Mutations in a nanobody designed against a SUN domain-containing protein

The target was a SUN domain-containing protein from Pentapetalae, possibly a single domain of it: MNHGVHRNAERMLKPSFGEPGQCFPLKGSSGFVVIRLRAAIVPEAITLEHVAQSVAYDRSSAPKHCRVSGWFQGHKGLETETVDNMLLLTDFTYDLEKSNAQTFNVLDEIRSSVVDTVRFDFSSNHGSPSHTCIYRLRVHGHEPKSVPLIPADS

The starting nanobody, numbered sequentially along its chain, was: QVKLQQSGGGLVQPGGSLRLSCAASESFLYYPDAGWYRQAPGNQRELVATIRLGGTAEYADSVKGRFTISRDNAKNTVYLQMNNLEPGDTAVYYCNLKRMRRDGGEKDYWGQGTQVTVSS

Predicted starting complex, target first:
Amino acid sequence: MNHGVHRNAERMLKPSFGEPGQCFPLKGSSGFVVIRLRAAIVPEAITLEHVAQSVAYDRSSAPKHCRVSGWFQGHKGLETETVDNMLLLTDFTYDLEKSNAQTFNVLDEIRSSVVDTVRFDFSSNHGSPSHTCIYRLRVHGHEPKSVPLIPADS
Amino acid sequence: QVKLQQSGGGLVQPGGSLRLSCAASESFLYYPDAGWYRQAPGNQRELVATIRLGGTAEYADSVKGRFTISRDNAKNTVYLQMNNLEPGDTAVYYCNLKRMRRDGGEKDYWGQGTQVTVSS
């Protein structure tokens, strides 16, 4: 219902507010998730949230070195040649000594690009050997003027 | 397929400088990682330097402080500035672009190679 399509589209992991370990867990200290946005957007920023220090003493499962990429998939799931249209939106280090919600701007060079699918990669976490927790990942942006056509290429 | 055109190598005396260039035939925005590798005769190709689209650079220990990698995303070109060259830097230098696939894989694209020779 309120999975908005216009100015800010988000693919959020379903968090458990305030409860440690109530996250989307990924085995190990590296991995990725792919998120289909509710609508195509021109991305502007990424917010990564982890559990607040005031709620959880052990935050070692937080992702550390991260990369967010995006592309326009459309409704066609078998556009394998469009895999090459994946764009880096931003990369960053999530810092446990800063706010539990940290916002990172999309690179200036790609701010005119339209995406409907986002891939979040982490290559490390803050020390957990067993797993990495994603409490919330938010993709901020605005409605594009037009949705790109998928290129007809071989 | 992206095509990578390298230039800027050659013969230089020890202590000298060279700047290598590598121009891509399509937008650098699809290639978040760019780098330079080198290969001397009889050796495996080894990493020299990498640079991410956002500008973060990393260097092999043997070249830190002497080499600088940069990228110009508007010109789709990656550079390697090499200062205080030593005979041990003699090799064929290859530029590399990496493209991430949405299925989790990576694909490497390589330039044709540029000879750098450091000798007196």

All structures and binding effects described here came from computer modelling, and none was measured.

Round 1 put tyrosine in place of Arg99 and isoleucine in place of Arg101, both in the binder's CDR3. Arg99 had formed a salt bridge and a backbone-directed hydrogen bond with target Asp84, while Arg101 lay against target Val83. Predicted binding was weaker. No reliable pose emerged, although losing two positive charges near an acidic loop was a plausible cause.

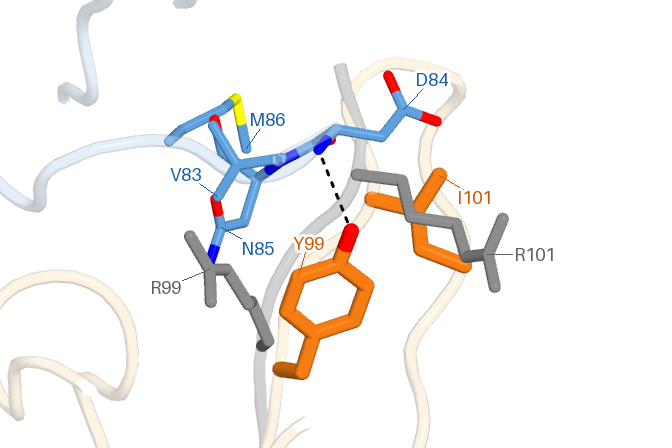
Tyrosine in place of Arg99 and isoleucine in place of Arg101 near target Val83 to Met86, with old side chains gray, new ones orange and target residues blue. Dashes in these pictures mark polar contacts in a single prediction; the discussion ignores those that don't recur across predictions.

Round 2, again from the starting design, tested methionine in place of Arg52 (CDR2) and leucine in place of Met100 (CDR3). Arg52 had paired with target Asp91 while sitting near the like-charged target Arg67, and Met100 had rested on target Arg67 and Met86. The modelled interaction got weaker. The pose was uncertain, but neutral methionine could not have kept the salt bridge.

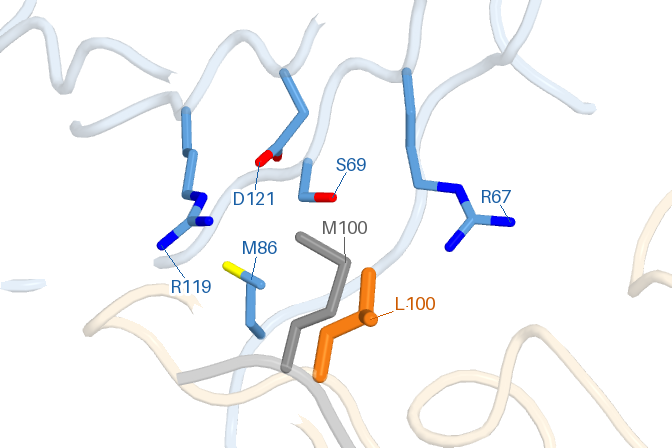
Leucine in place of Met100, with target Arg67, Met86 and Arg119.

Round 3 combined methionine in place of Arg52, the partner of target Asp91, with serine in place of Gly54, a CDR2 residue that grazed target Leu107. The result was weaker predicted binding, with no dependable pose. Sharing Met52 with the previous variant suggested a cost to losing that charge, though neither round isolated it.

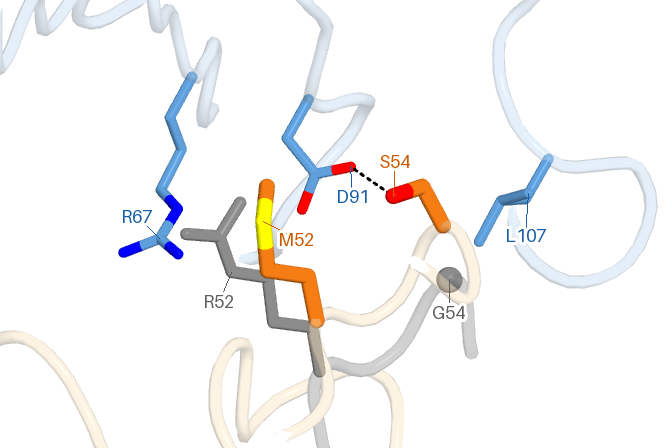
Methionine in place of Arg52 and serine in place of Gly54, with target Arg67, Asp91 and Leu107.

Round 4 introduced leucine in place of Tyr30 (CDR1) and glutamate in place of Arg101. The tyrosine had lain against target Asn85 and Leu87, and the arginine against target Val83. Predicted binding was much weaker, and the binder could not be placed with confidence. A smaller side chain may have covered the loop less well, and glutamate may have been repelled by target Asp84.

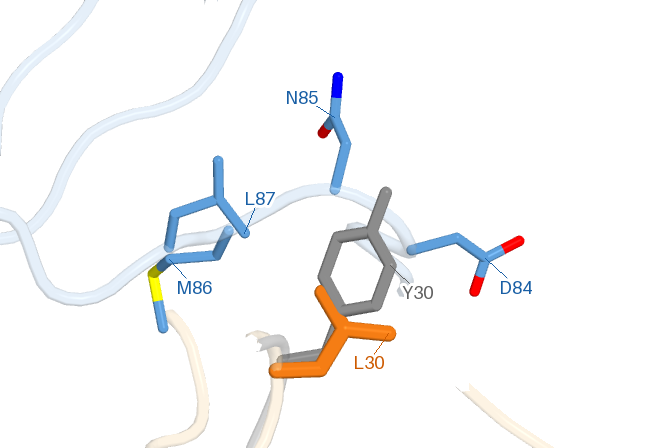
Leucine in place of Tyr30, with target Asp84 to Leu87.

In round 5, the binder received tyrosine in place of Leu29 (CDR1), which had touched target Glu109 and Ile110, and methionine in place of Arg101, the neighbor of target Val83. The modelled interaction weakened. With no trustworthy pose, a poorly fitting ring and a lost positive charge both remained possible explanations.

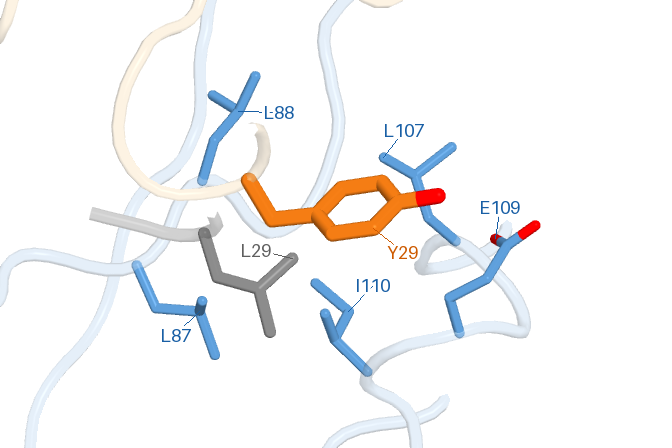
Tyrosine in place of Leu29, with target Leu87, Glu109 and Ile110.

Round 6 tried leucine in place of Pro32 (CDR1) and tryptophan in place of Arg102 (CDR3). Pro32 had rested on target Leu88, while Arg102 lay against target Trp71 and hydrogen-bonded to target Gln73 and, through its backbone, target Arg119. Predicted binding became far weaker, and no pose was convincing. Removing proline may have loosened CDR1, and tryptophan probably could not match arginine's flexible polar reach.

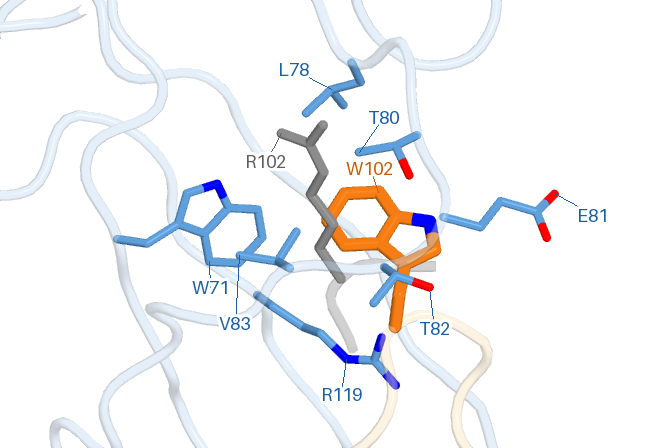
Tryptophan in place of Arg102, with target Trp71, Thr82, Val83 and Arg119.

Round 7 placed proline in place of Ala34, a CDR1 residue without lasting target contact, and glycine in place of Arg52, which bridged to target Asp91. Binding was predicted to be weaker. The pose was unresolved, but glycine necessarily removed the salt bridge, and proline may have strained the backbone.

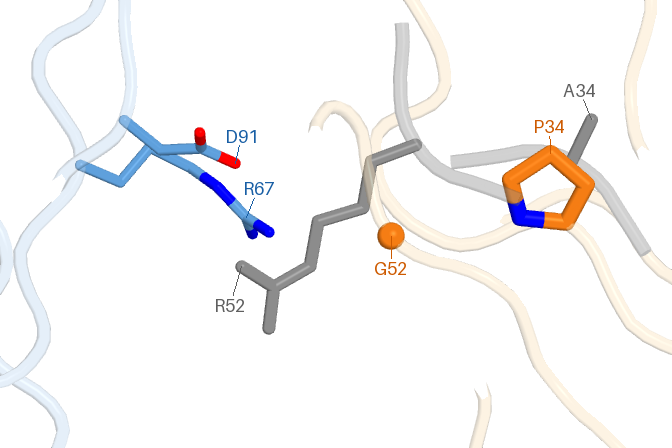
Glycine in place of Arg52 and proline in place of Ala34, with target Arg67 and Asp91.

Round 8 paired alanine in place of Pro32 with glutamate in place of Arg101, altering the residues that touched target Leu88 and Val83, respectively. The modelled interaction got much weaker, without a reliable pose. Both Glu101 variants had now fared worse than those with a neutral replacement there, consistent with charge repulsion, although each carried a second mutation.

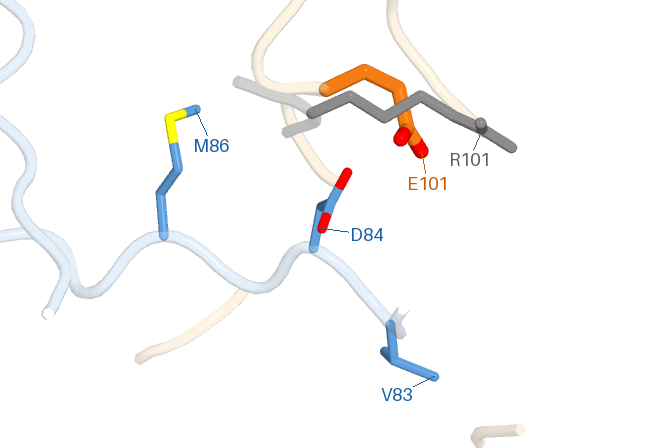
Glutamate in place of Arg101, with target Val83, Asp84 and Met86.

Round 9 used phenylalanine in place of both Leu29 and Arg102. The leucine had contacted target Glu109 and Ile110, and the arginine target Trp71, Gln73 and Arg119. Far weaker binding was predicted, and the binder's position was uncertain. Phenylalanine has no side-chain hydrogen-bond donor, which may have mattered at binder position 102, though the ring at 29 could also have contributed.

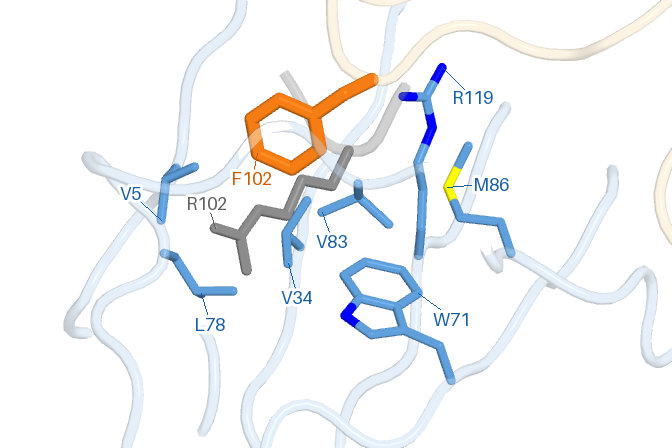
Phenylalanine in place of Arg102, with target Trp71, Val83, Met86 and Arg119.

Round 10 tested tyrosine in place of Asp33 (CDR1) and lysine in place of Arg52. These residues had formed salt bridges with target Arg67 and Asp91, respectively. Predicted binding was stronger, and this variant replaced the starting design as the current lead. Lys52 kept the bridge to target Asp91 and was no longer close to target Arg67, while Tyr33 only brushed Asp91. Binder Leu53 gained contact with target Ile110, and binder Arg99 lost its salt bridge to target Asp84. Reduced repulsion may have helped, but with two salt bridges gone, the contacts did not fully explain the gain.

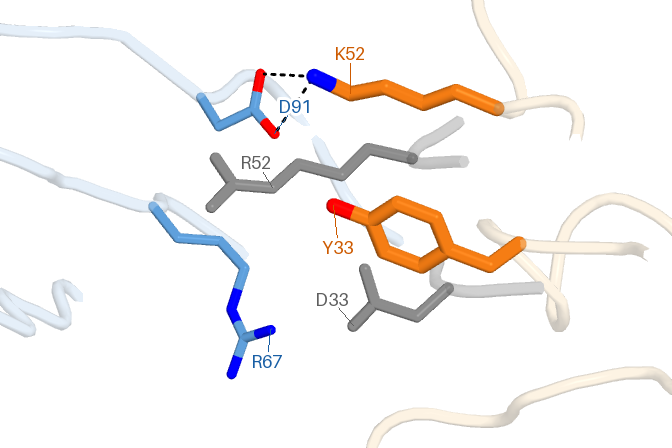
Lysine in place of Arg52 and tyrosine in place of Asp33, with target Arg67 and Asp91.

Round 11 gave the current lead tyrosine in place of Arg99 and threonine in place of Asp103 (CDR3). Arg99 had still lain against target Asp84 and hydrogen-bonded to its backbone, while Asp103 grazed target Arg119. The modelled interaction got weaker. Tyr99 packed against and hydrogen-bonded to target Asp84 and Asn85, and Thr103 remained marginal. Binder Arg102 traded its bond to target Gln73 for bonds to the backbone of those same two residues, and binder Leu53 left target Ile110. The added contacts did not account for the outcome, although arginine's charge may have suited the acidic loop better.

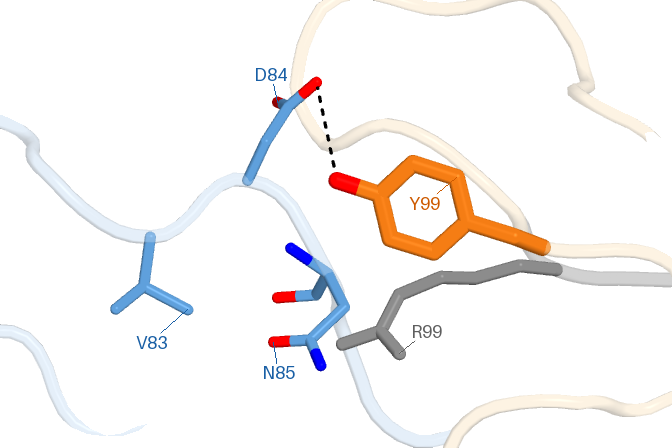
Tyrosine in place of Arg99, with target Val83, Asp84 and Asn85.

Round 12 introduced arginine in place of Tyr33, which lightly touched target Asp91, and glutamate in place of Lys52, which formed a salt bridge with it. Predicted binding was much weaker. Glu52 paired with target Arg67 but sat near target Asp91, and Arg33 also approached Arg67. Binder Leu53 shifted from target Ile110 to Leu88. Two like-charge encounters probably outweighed the new salt bridge.

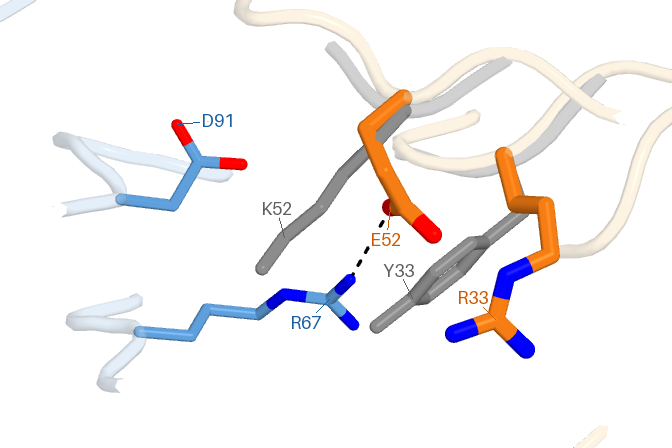
Glutamate in place of Lys52 and arginine in place of Tyr33, with target Arg67 and Asp91 and the old binder laid onto the new pose.

Round 13 tried arginine in place of Lys52, the partner of target Asp91, and leucine in place of Met100, which then touched target Arg67, Met86 and Leu88. The modelled interaction got stronger, making this the current lead, with Tyr33 retained. Arg52 kept the salt bridge and also packed against target Leu88 and Asp91. Leu100 contacted only target Met86 and Leu88, and binder Leu53 lost target Ile110. Arginine's broader surface and leucine's fit to a nonpolar patch may both have helped. Leu100 had accompanied weaker predicted binding in round 2, but there the binder lacked both Tyr33 and a positive residue at 52.

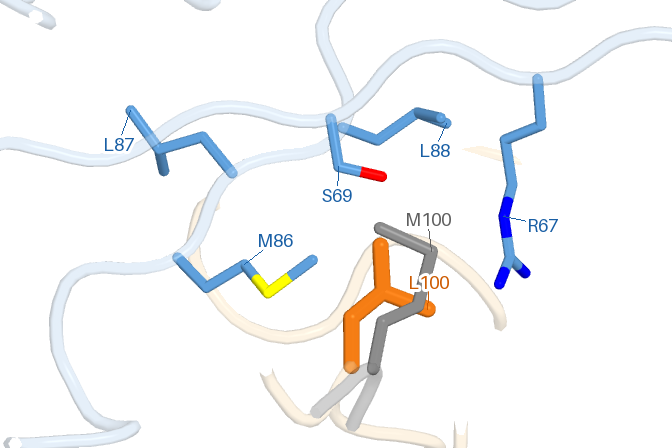
Leucine in place of Met100, with target Arg67, Met86 and Leu88.

Round 14 put tyrosine in place of Leu53 (CDR2) and leucine in place of Arg102. Leu53 had rested on target Leu107 and Glu109. Arg102 had packed against target Trp71, Thr82 and Met86 and hydrogen-bonded to target Gln73, Asn85 and Arg119. Predicted binding weakened. Tyr53 touched target Glu109 and Ile110, and binder Leu29 moved from target Glu109 to Leu87. Leu102 contacted target Trp71, Val83 and Met86 and kept the backbone bond to Arg119, but lost the other two hydrogen bonds, which packing alone apparently could not replace.

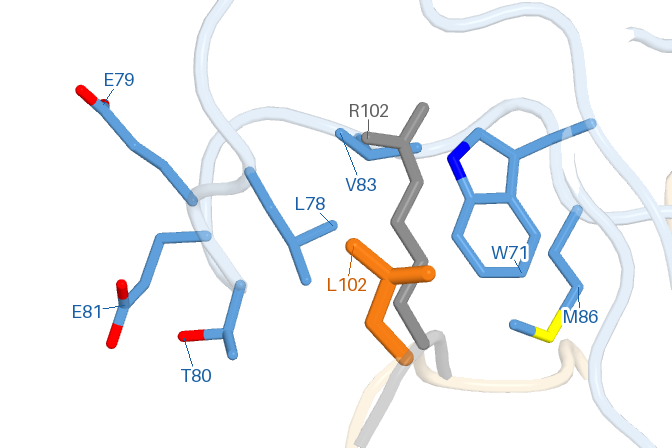
Leucine in place of Arg102, with target Trp71, Val83 and Met86.

Round 15 tested serine in place of Tyr30, which covered target Asn85 and Leu87, and asparagine in place of Arg52, which engaged target Leu88 and Asp91. The modelled interaction got far weaker. Ser30 made no lasting contact, and Asn52 offered only a hydrogen bond to target Asp91. Binder Gly54 lost its backbone bond to target Glu109 and binder Leu100 left target Leu88, although binder Arg102 gained a bond to the backbone of target Asn85. Both replacements were probably too short, and asparagine also lacked the charge.

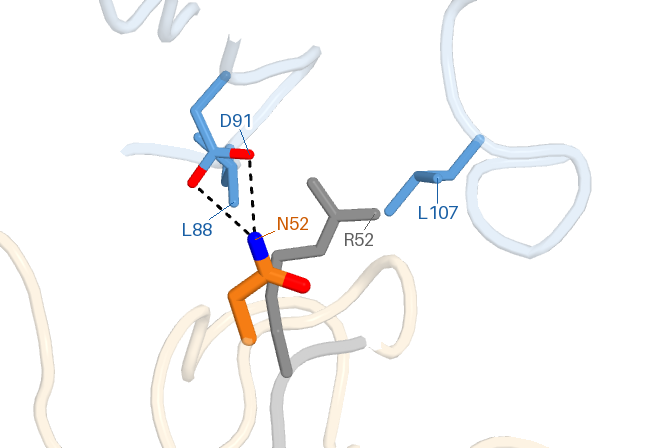
Asparagine in place of Arg52, with target Leu88, Asp91 and Leu107.

Round 16 combined alanine in place of Leu53, which lay against target Leu107 and Glu109, with serine in place of Gly54, whose backbone hydrogen-bonded to that glutamate. Predicted binding was much weaker, and no credible pose was found. Alanine may have given up packing, while serine may have disfavored a turn that glycine allowed.

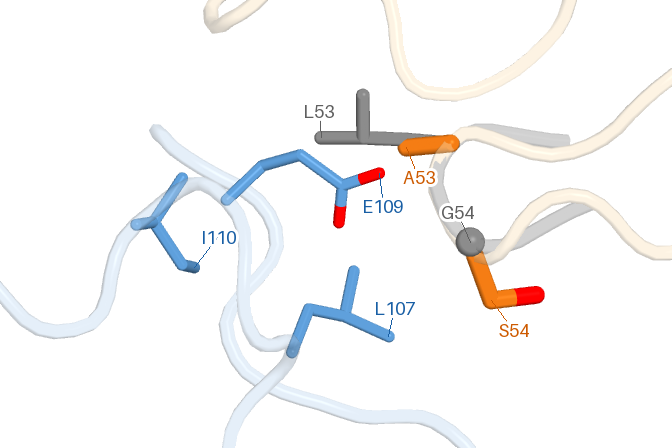
Alanine in place of Leu53 and serine in place of Gly54, with target Leu107, Glu109 and Ile110.

The best design overall came from round 13 and differed from the start by tyrosine in place of Asp33 and leucine in place of Met100. Its predicted binding was far stronger than the start's, with moderate confidence in the modelled interface. Its sequence was: QVKLQQSGGGLVQPGGSLRLSCAASESFLYYPYAGWYRQAPGNQRELVATIRLGGTAEYADSVKGRFTISRDNAKNTVYLQMNNLEPGDTAVYYCNLKRLRRDGGEKDYWGQGTQVTVSS

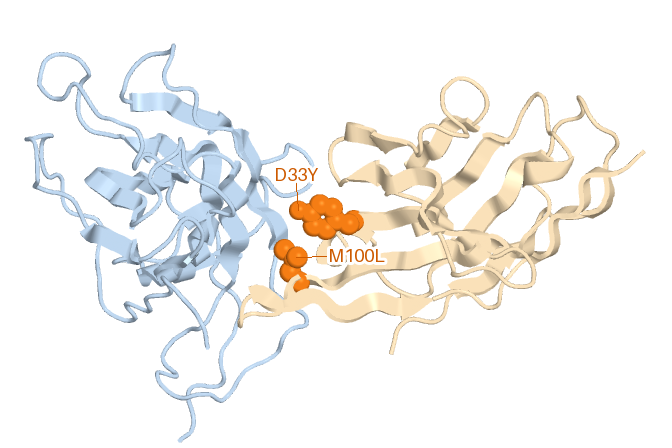
The final complex, with the target pale blue, the binder pale orange and the side chains that differ from the start as orange spheres.

Because mutations were always paired, preferences at single positions remained inferences. The predictions favored a long, positive side chain at binder position 52 facing target Asp91, arginine at 99 beside target Asp84, and arginine at 102 to combine packing on target Trp71 with hydrogen bonds to target Gln73 and Asn85. Around target Asn85 to Leu88, they favored binder Tyr30, Pro32 and Leu100, an aromatic ring and two compact nonpolar side chains. Binder Leu29, Leu53 and Gly54 held the loop around target Glu109, and binder Glu106 supplied a salt bridge to target Arg67. Tyr33 belonged to the favored design but had no clear interface role. The predictions argued against neutral or acidic residues at binder position 52, arginine at 33, replacing Arg101 (especially with glutamate), hydrophobic residues at 102, aromatic rings at 29, and smaller side chains at 30 or 53.